The starting design is a 72-residue minibinder that lays three strands against the helices and loops of a low molecular weight protein-tyrosine phosphatase from Burkholderiaceae.

Target sequence: MTKKYKVLFLCRENSARSIMAEALLRELGGHRFEAFSAGPEPAVRIHPLTVAQLRPGVSDLGMLCPKSWLEFTGEWAPRMDLVVALDDSVAAPHAPAFPGNPALCEWNIANPLADFLSEPERIRLFDKVFWQIVRQLSALIEAPQNEAMPARATPQCKPSCTGQFANL

Starting design: MQTPFRSDGRAYLLARDPESGRYANLEITEEEYREAKANLDDEDVAEQLAAEYLEKARASGGTYSLRSLRDQ

Folding the sequences together gives this model.
């Protein structure tokens, strides 16, 4: 079975950072990757600023919805090759064990939904976070052909930054 | 802002096009890739380089989005 490398992105609300990561990986690397996202406290809907940030370039926003990370822990859940925590609040030991023993990675990207921001400050933070996610995804996409990237509770999981460039 | 990256051995630049308001994913030369990588952390230089590469792309008759490059 020729299969795509399955990546699960986690953030607390699954309405901003992890949604952006899912959408961007699907757009930039969808021929090699299958992208998913979830969180422990899923929001009712995707945050409006997430939609605004993605709309200029993402082909299908209708496939994106907040969901519980418990949907990925069950016997029938798809097996992930990599789980990426966008910050430490959703990384081990806080995250549940996911089946299939996926590689684990932590990106440490600020939560753009933080309290006490003016609307202009929040818009700027969404943009900053978006480009931080793009930089992390660029490292993932540059990695060798769907190999799992080892994640040992480090802030970065970029094998291309360690000199591991894909021949692909 | 902008980010250079490789996919399938080819070099690209992802940038926001200020004229269209859309994201562009431009195929760039190896020299341009090295230039963009070397200046990632200098925000003013990175912005200037992205504008330069986008202008070259517009001169060749294209407007780009994230989706357009996945379909090459």

The binder's Met1, Thr3, Phe5 and Leu14 rest along the target helix bearing Trp131, Val134, Arg135 and Ser138. Binder Tyr23 reaches target Gln53, Pro56, Phe130 and Trp131, while the binder's tail lies near target Glu27 and Gly57. Polar contacts to target His31, Arg135 and Glu142 complete the interface.

All structures and binding changes here come from computational prediction, with no laboratory measurement. Each candidate makes replacements in the reference, the best binder so far, and is compared with it.

## Candidate 1

What does Thr3→Val/Leu14→Phe do on the first two strands? Predicted affinity rises, and this becomes the reference. Val3 keeps threonine's contacts with target Val134 and Arg135 and adds Trp131. Phe14 retains target Trp131 and Val134 while reaching Leu28 and Phe130. Exchanging a hydroxyl for a methyl and enlarging a nonpolar side chain both plausibly suit this hydrophobic patch, though their contributions cannot be separated.

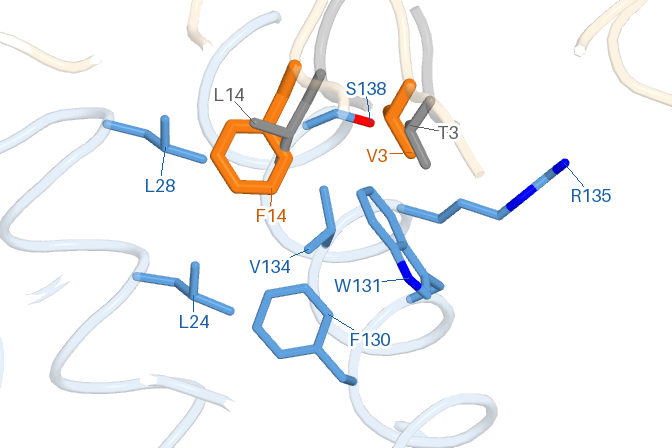
Thr3→Val/Leu14→Phe near target Leu28, Phe130, Trp131 and Val134, with old side chains gray, new ones orange and target residues blue. The close-ups each come from a single predicted structure, whose polar contacts are dashed; some don't hold up in repeat predictions, and the text doesn't count them.

## Candidate 2

Does Arg67→Tyr in the tail matter? The predicted effect is neutral, so the reference stands. Arginine only grazes target Glu27, whereas tyrosine settles against Glu27 and Gly57, with a backbone hydrogen bond to the latter. The added contact brings no evident benefit.

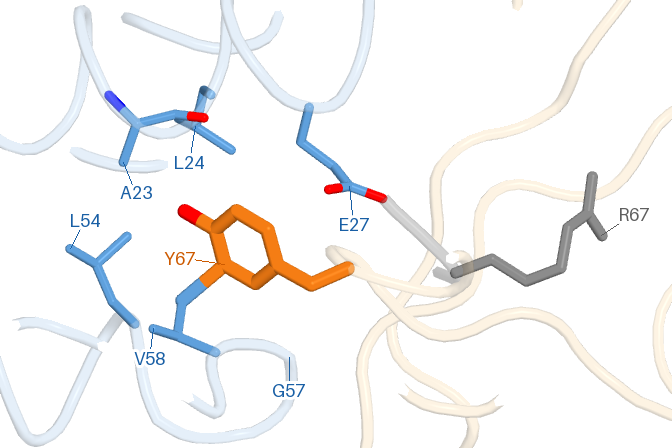
Arg67→Tyr beside target Glu27 and Gly57, with the old binder overlaid on the new pose.

## Candidate 3

How does the tail take Leu66→Asp/Leu69→Phe? The pair is predicted to be harmless, but is not kept. Asp66 gives up leucine's contacts with target Glu27 and Gly57. Position 69 still touches Glu27 and trades Val58 for Gly57. Precise packing here seems unimportant.

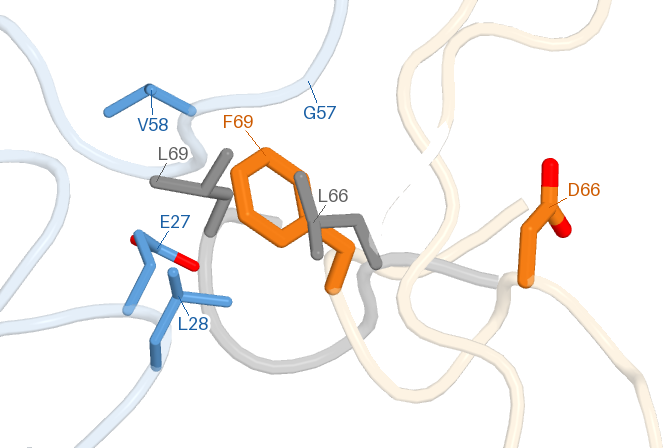
Leu66→Asp/Leu69→Phe near target Glu27, Gly57 and Val58, with the old binder overlaid on the new pose.

## Candidate 4

What follows from Val3→Asn/Lys37→Ile/Leu40→Tyr/Leu69→Ile? Predicted affinity falls sharply, and the set is discarded. Asn3 hydrogen-bonds to target Ser138 but loses Trp131 and Arg135. Ile37, in the first helix, forfeits lysine's salt bridge to target Glu142. In the loops, Tyr40 gains a hydrogen bond to target Arg135, and Ile69 shifts from Glu27 toward Gly57. A polar amide on the hydrophobic patch is a plausible culprit, though unproven among four replacements.

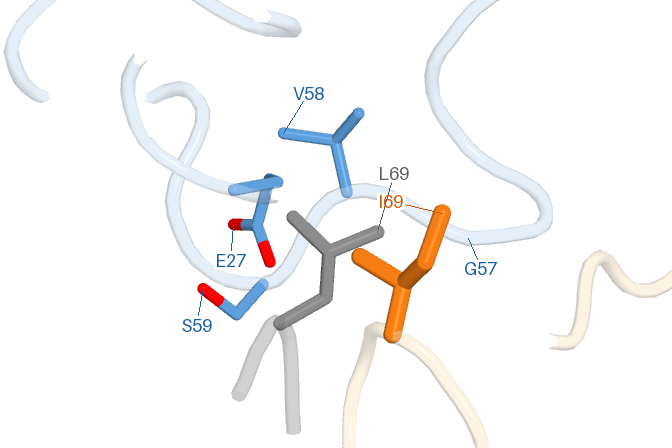
Leu69→Ile beside target Glu27, Gly57 and Val58.

## Candidate 5

What happens with Met1→Gly at the amino terminus? This candidate is predicted to bind more tightly and becomes the reference. Methionine lies against target Trp131, which glycine hardly reaches, and binder Ser68 loses a backbone hydrogen bond to target Glu27. The gain belongs to this one replacement, but the contacts do not explain it.

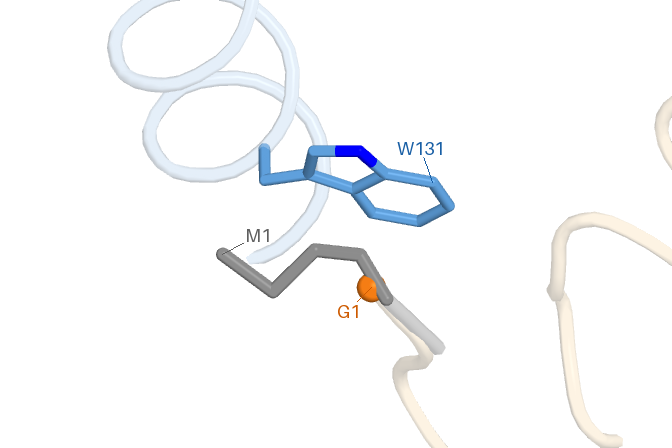
Met1→Gly beside target Trp131.

## Candidate 6

How does Tyr23→Ser fare on the third strand? It is strongly disfavored by the calculation and is dropped. Tyrosine hydrogen-bonds to both the side chain and backbone of target Gln53, with its ring against Leu54, Pro56, Phe130 and Trp131. Serine instead forms hydrogen bonds to the Pro56 backbone. Binder Arg16 picks up target Gln53 and Asp127, but these polar contacts apparently cannot substitute for a well-seated ring with a hydroxyl at its tip.

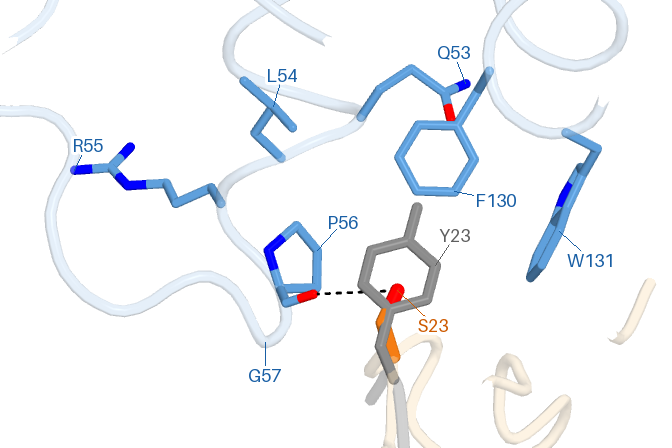
Tyr23→Ser among target Gln53, Pro56, Phe130 and Trp131.

## Candidate 7

What about Asp41→Thr/Leu69→Ala, both in loops? Predicted affinity holds steady, as does the reference. Thr41 loses the salt bridge to target Arg135, and the one between binder Lys37 and target Glu142 also disappears. Position 69 makes only glancing contact either way. Both bridges look dispensable, perhaps because water competes well for such charges.

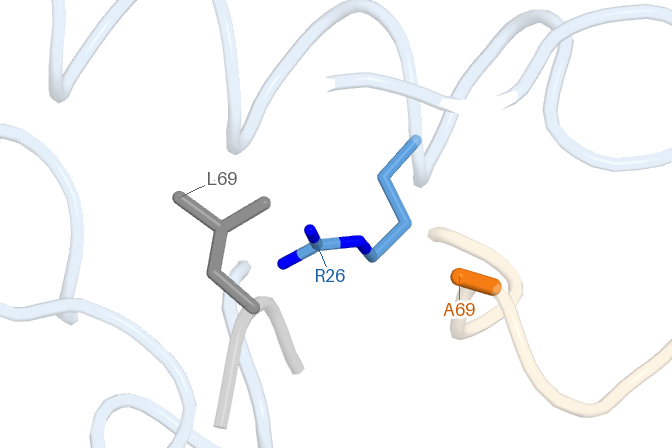
Leu69→Ala near target Arg26, with the old binder overlaid on the new pose.

## Candidate 8

Does Gln48→Arg in the second helix change anything? The calculation is indifferent, and the reference stays. Neither side chain makes lasting contact with the target, so the added charge has no obvious partner.

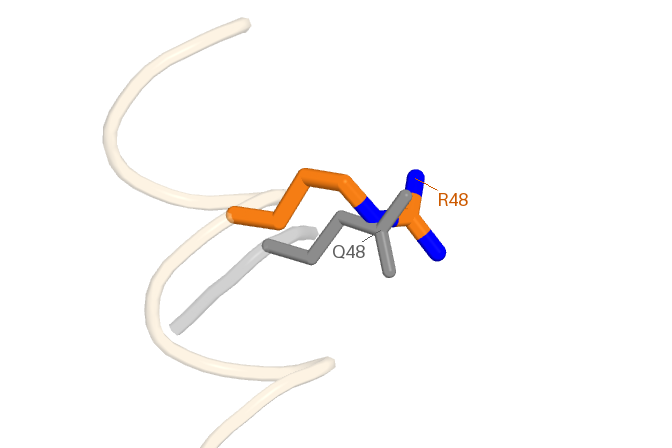
Gln48→Arg, with no target residue close enough to be drawn.

## Candidate 9

What is the effect of Leu66→Thr in the tail? It is predicted to be harmless and is not adopted. Contact with target Glu27 vanishes, while binder Leu40 gains a backbone hydrogen bond to target Arg135. As with aspartate, position 66 appears not to need its packing.

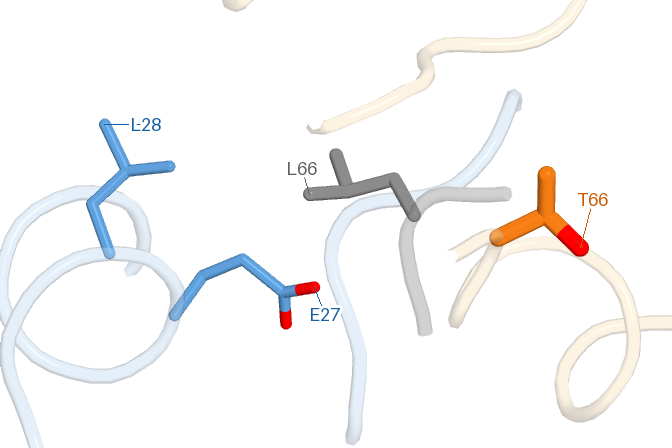
Leu66→Thr near target Glu27 and Leu28.

## Candidate 10

How does Tyr33→Phe in the first helix compare? Predicted binding is essentially unchanged, leaving the reference in place. Removing the hydroxyl removes a hydrogen bond to target Glu142, which the ring alone scarcely touches. That bond seems to contribute little.

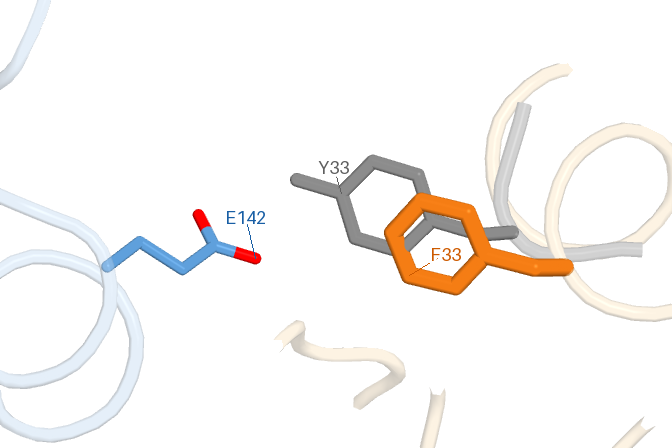
Tyr33→Phe beside target Glu142.

## Candidate 11

What comes of Ser7→Thr/Arg16→Trp/Leu66→Lys/Asp71→Asn? The predicted effect is positive, and all four enter the reference. On the first strand, Thr7 hydrogen-bonds to target Arg32, which serine only brushes. On the second, Trp16 rests on target Pro56, whereas arginine merely skims Trp131. Lys66 loses target Glu27, and position 71 has no stable contact before or after. Aromatic rings pack well against proline, so Trp16 and Thr7 are reasonable explanations, but neither is tested alone.

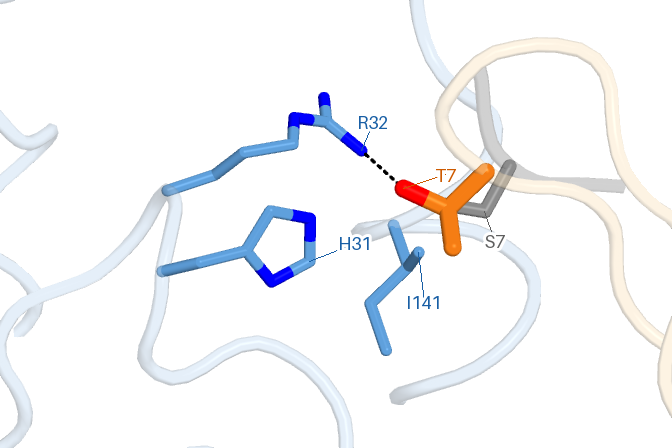
Ser7→Thr near target His31, Arg32 and Ile141.

## Candidate 12

Where does Gly1→Leu/Gln2→Met/Gly21→Lys/Arg22→Pro lead? This candidate is predicted to bind much more weakly and is set aside. Leu1 restores packing on target Trp131, while positions 2 and 21 remain marginal. On the third strand, Pro22 still touches target Pro56 but loses arginine's hydrogen bond to its backbone. Binder Trp16 and Tyr23 both lose Pro56. Proline cannot donate a hydrogen bond, and replacing glycine restricts the backbone further, so a distorted strand may be responsible.

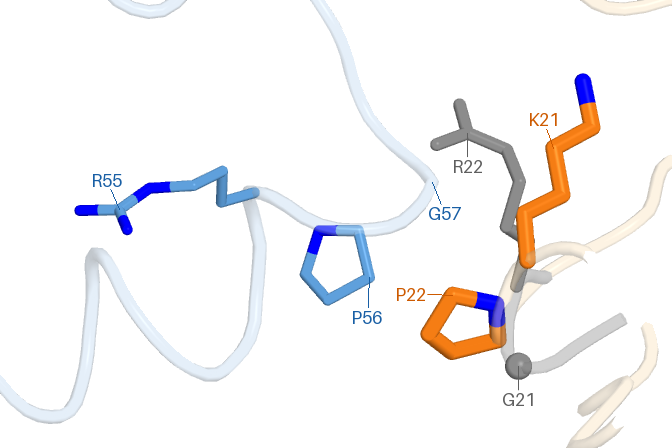
Gly21→Lys/Arg22→Pro near target Arg55, Pro56 and Gly57.

## Candidate 13

How is Gln2→Glu/Pro18→Arg received? Predicted affinity falls steeply, so the reference is retained. Position 2 remains at the fringe of target Trp131. Arg18, in a loop previously clear of the target, forms a salt bridge with target Asp127. The pose shifts, however: binder Phe14 loses target Leu24 and Trp131, and binder Tyr23 loses its bond to the target's Gln53 backbone. The new bridge may come at the expense of more valuable contacts.

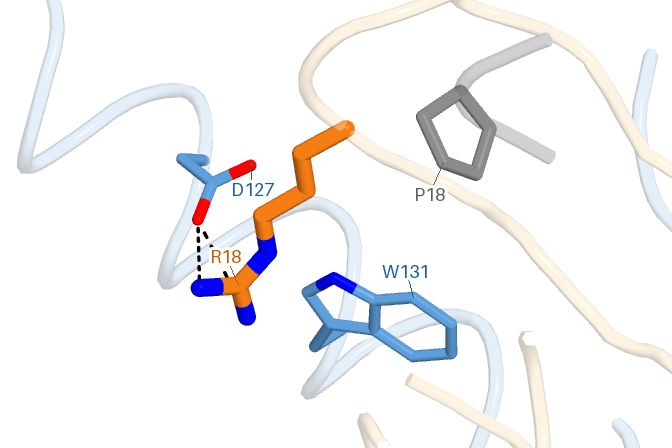
Pro18→Arg near target Asp127 and Trp131, with the old binder overlaid on the new pose.

## Candidate 14

What results from Phe14→Leu/Tyr23→Ile/Ser68→Phe/Arg70→Gln? The set is predicted to be harmful and is not kept. Leu14 no longer reaches target Leu24 or Phe130. Ile23 preserves much of tyrosine's packing and bonds to the target's Pro56 backbone, but loses both hydrogen bonds to Gln53. In the tail, Phe68 gains packing on target Glu27 and Leu28, and Gln70 bonds to the Arg55 backbone. These additions apparently fail to offset the two lost strand aromatics.

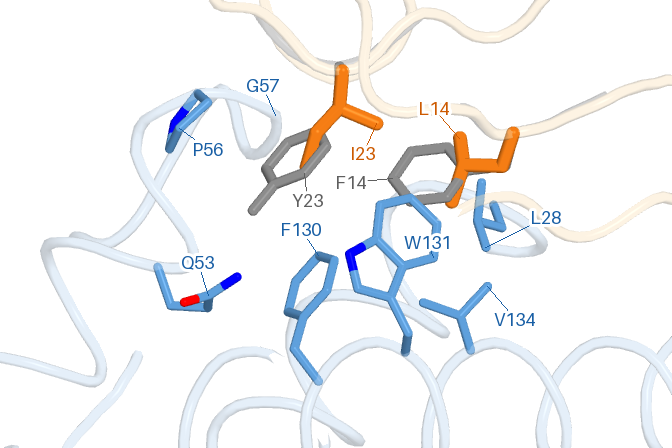
Phe14→Leu/Tyr23→Ile among target Gln53, Pro56, Phe130 and Trp131.

## Candidate 15

How does Gly1→Met/Thr7→Ser/Phe14→Leu/Trp16→Tyr perform? The predicted effect is strongly negative, and the reference stands. Met1 regains target Trp131, but Ser7 loses the bond to Arg32, Leu14 loses Leu24 and Phe130, and Tyr16 loses Pro56. Each replacement alters a position from an earlier gain, so the damage may be shared.

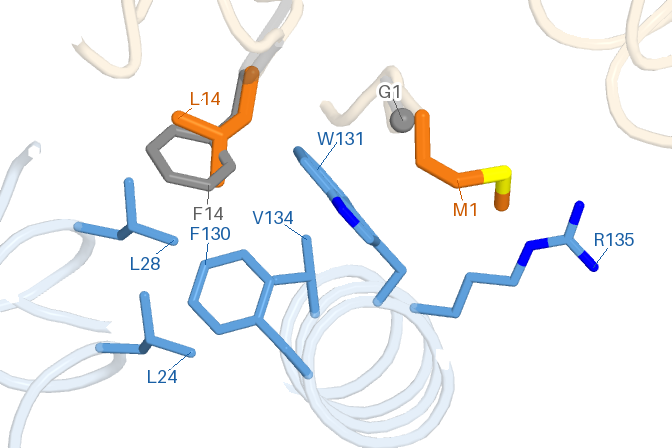
Gly1→Met/Phe14→Leu near target Leu24, Phe130 and Trp131.

## Candidate 16

What does Gly1→Met/Val3→Asp/Asp8→Gly/Phe14→Leu produce? Much weaker binding is predicted, and it is rejected. No reliable pose emerges, so only the old contacts can guide interpretation. Asp3 would put a charge where valine meets target Trp131 and Val134, just as the neighboring Phe14 shrinks. Gly8 removes the side chain of a loop residue that hydrogen-bonds to target His31, and Met1 reverses a predicted gain.

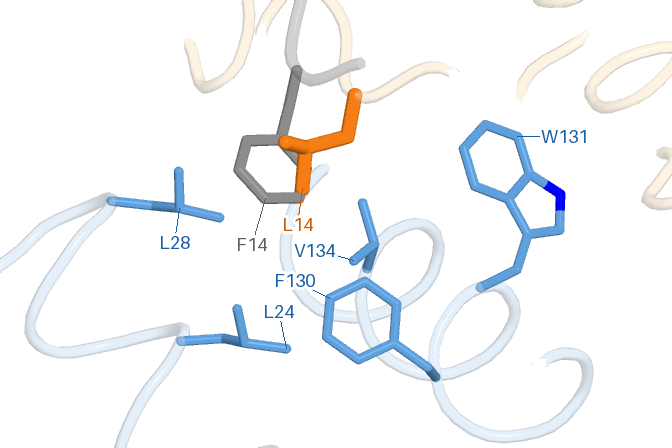
Phe14→Leu with target Leu24, Leu28, Phe130, Trp131 and Val134.

## Candidate 17

How does Phe5→Leu/Arg6→Met/Tyr23→Ala/Lys37→Leu turn out? The calculation heavily disfavors it, and the reference is unchanged. Again the pose is too uncertain to read. In the reference, Phe5 covers target Leu28, Ser138, Ile141 and Glu142, while the Arg6 backbone and Lys37 side chain both engage Glu142. Losing Tyr23 could suffice, given the serine result, so the other replacements cannot be judged.

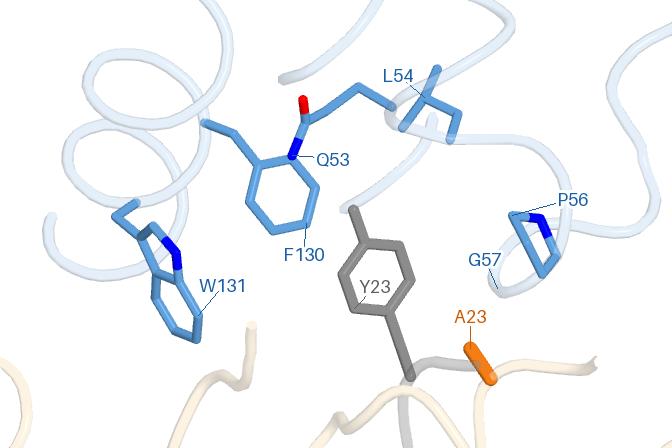
Tyr23→Ala with target Gln53, Pro56, Phe130 and Trp131.

## What the target wants

The best design is candidate 11, carrying Met1→Gly/Thr3→Val/Ser7→Thr/Leu14→Phe/Arg16→Trp/Leu66→Lys/Asp71→Asn. It is predicted to bind far more tightly than the starting design, with a confidently modelled interface.

Final design: GQVPFRTDGRAYLFAWDPESGRYANLEITEEEYREAKANLDDEDVAEQLAAEYLEKARASGGTYSKRSLRNQ

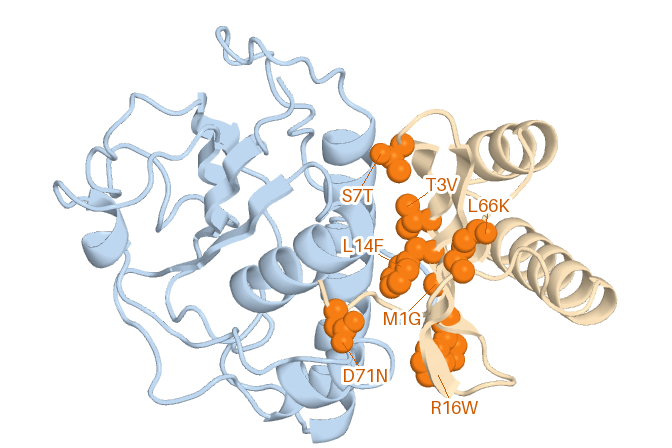
The whole final complex, with the target pale blue, the binder pale orange and side chains that differ from the start as orange spheres.

The predictions favor nonpolar strands covering the target's Leu28, Phe130, Trp131 and Val134 patch, with a small hydrophobic residue at binder position 3 and phenylalanine at 14, flanked by Phe5. Binder Tyr23 has the clearest individual support, combining ring packing with hydrogen bonds to target Gln53. Glycine is favored over methionine at position 1. Binder Trp16 on target Pro56 and binder Thr7 bonded to target Arg32 are favored as part of a group.

The binder's tail, position 48 and the side-chain bonds from positions 33, 37 and 41 appear tolerant of change. The calculations argue against shrinking Tyr23 and, less directly, against polar residues at 3, leucine at 14, proline at 22, and new peripheral contacts that come with a disturbed central patch.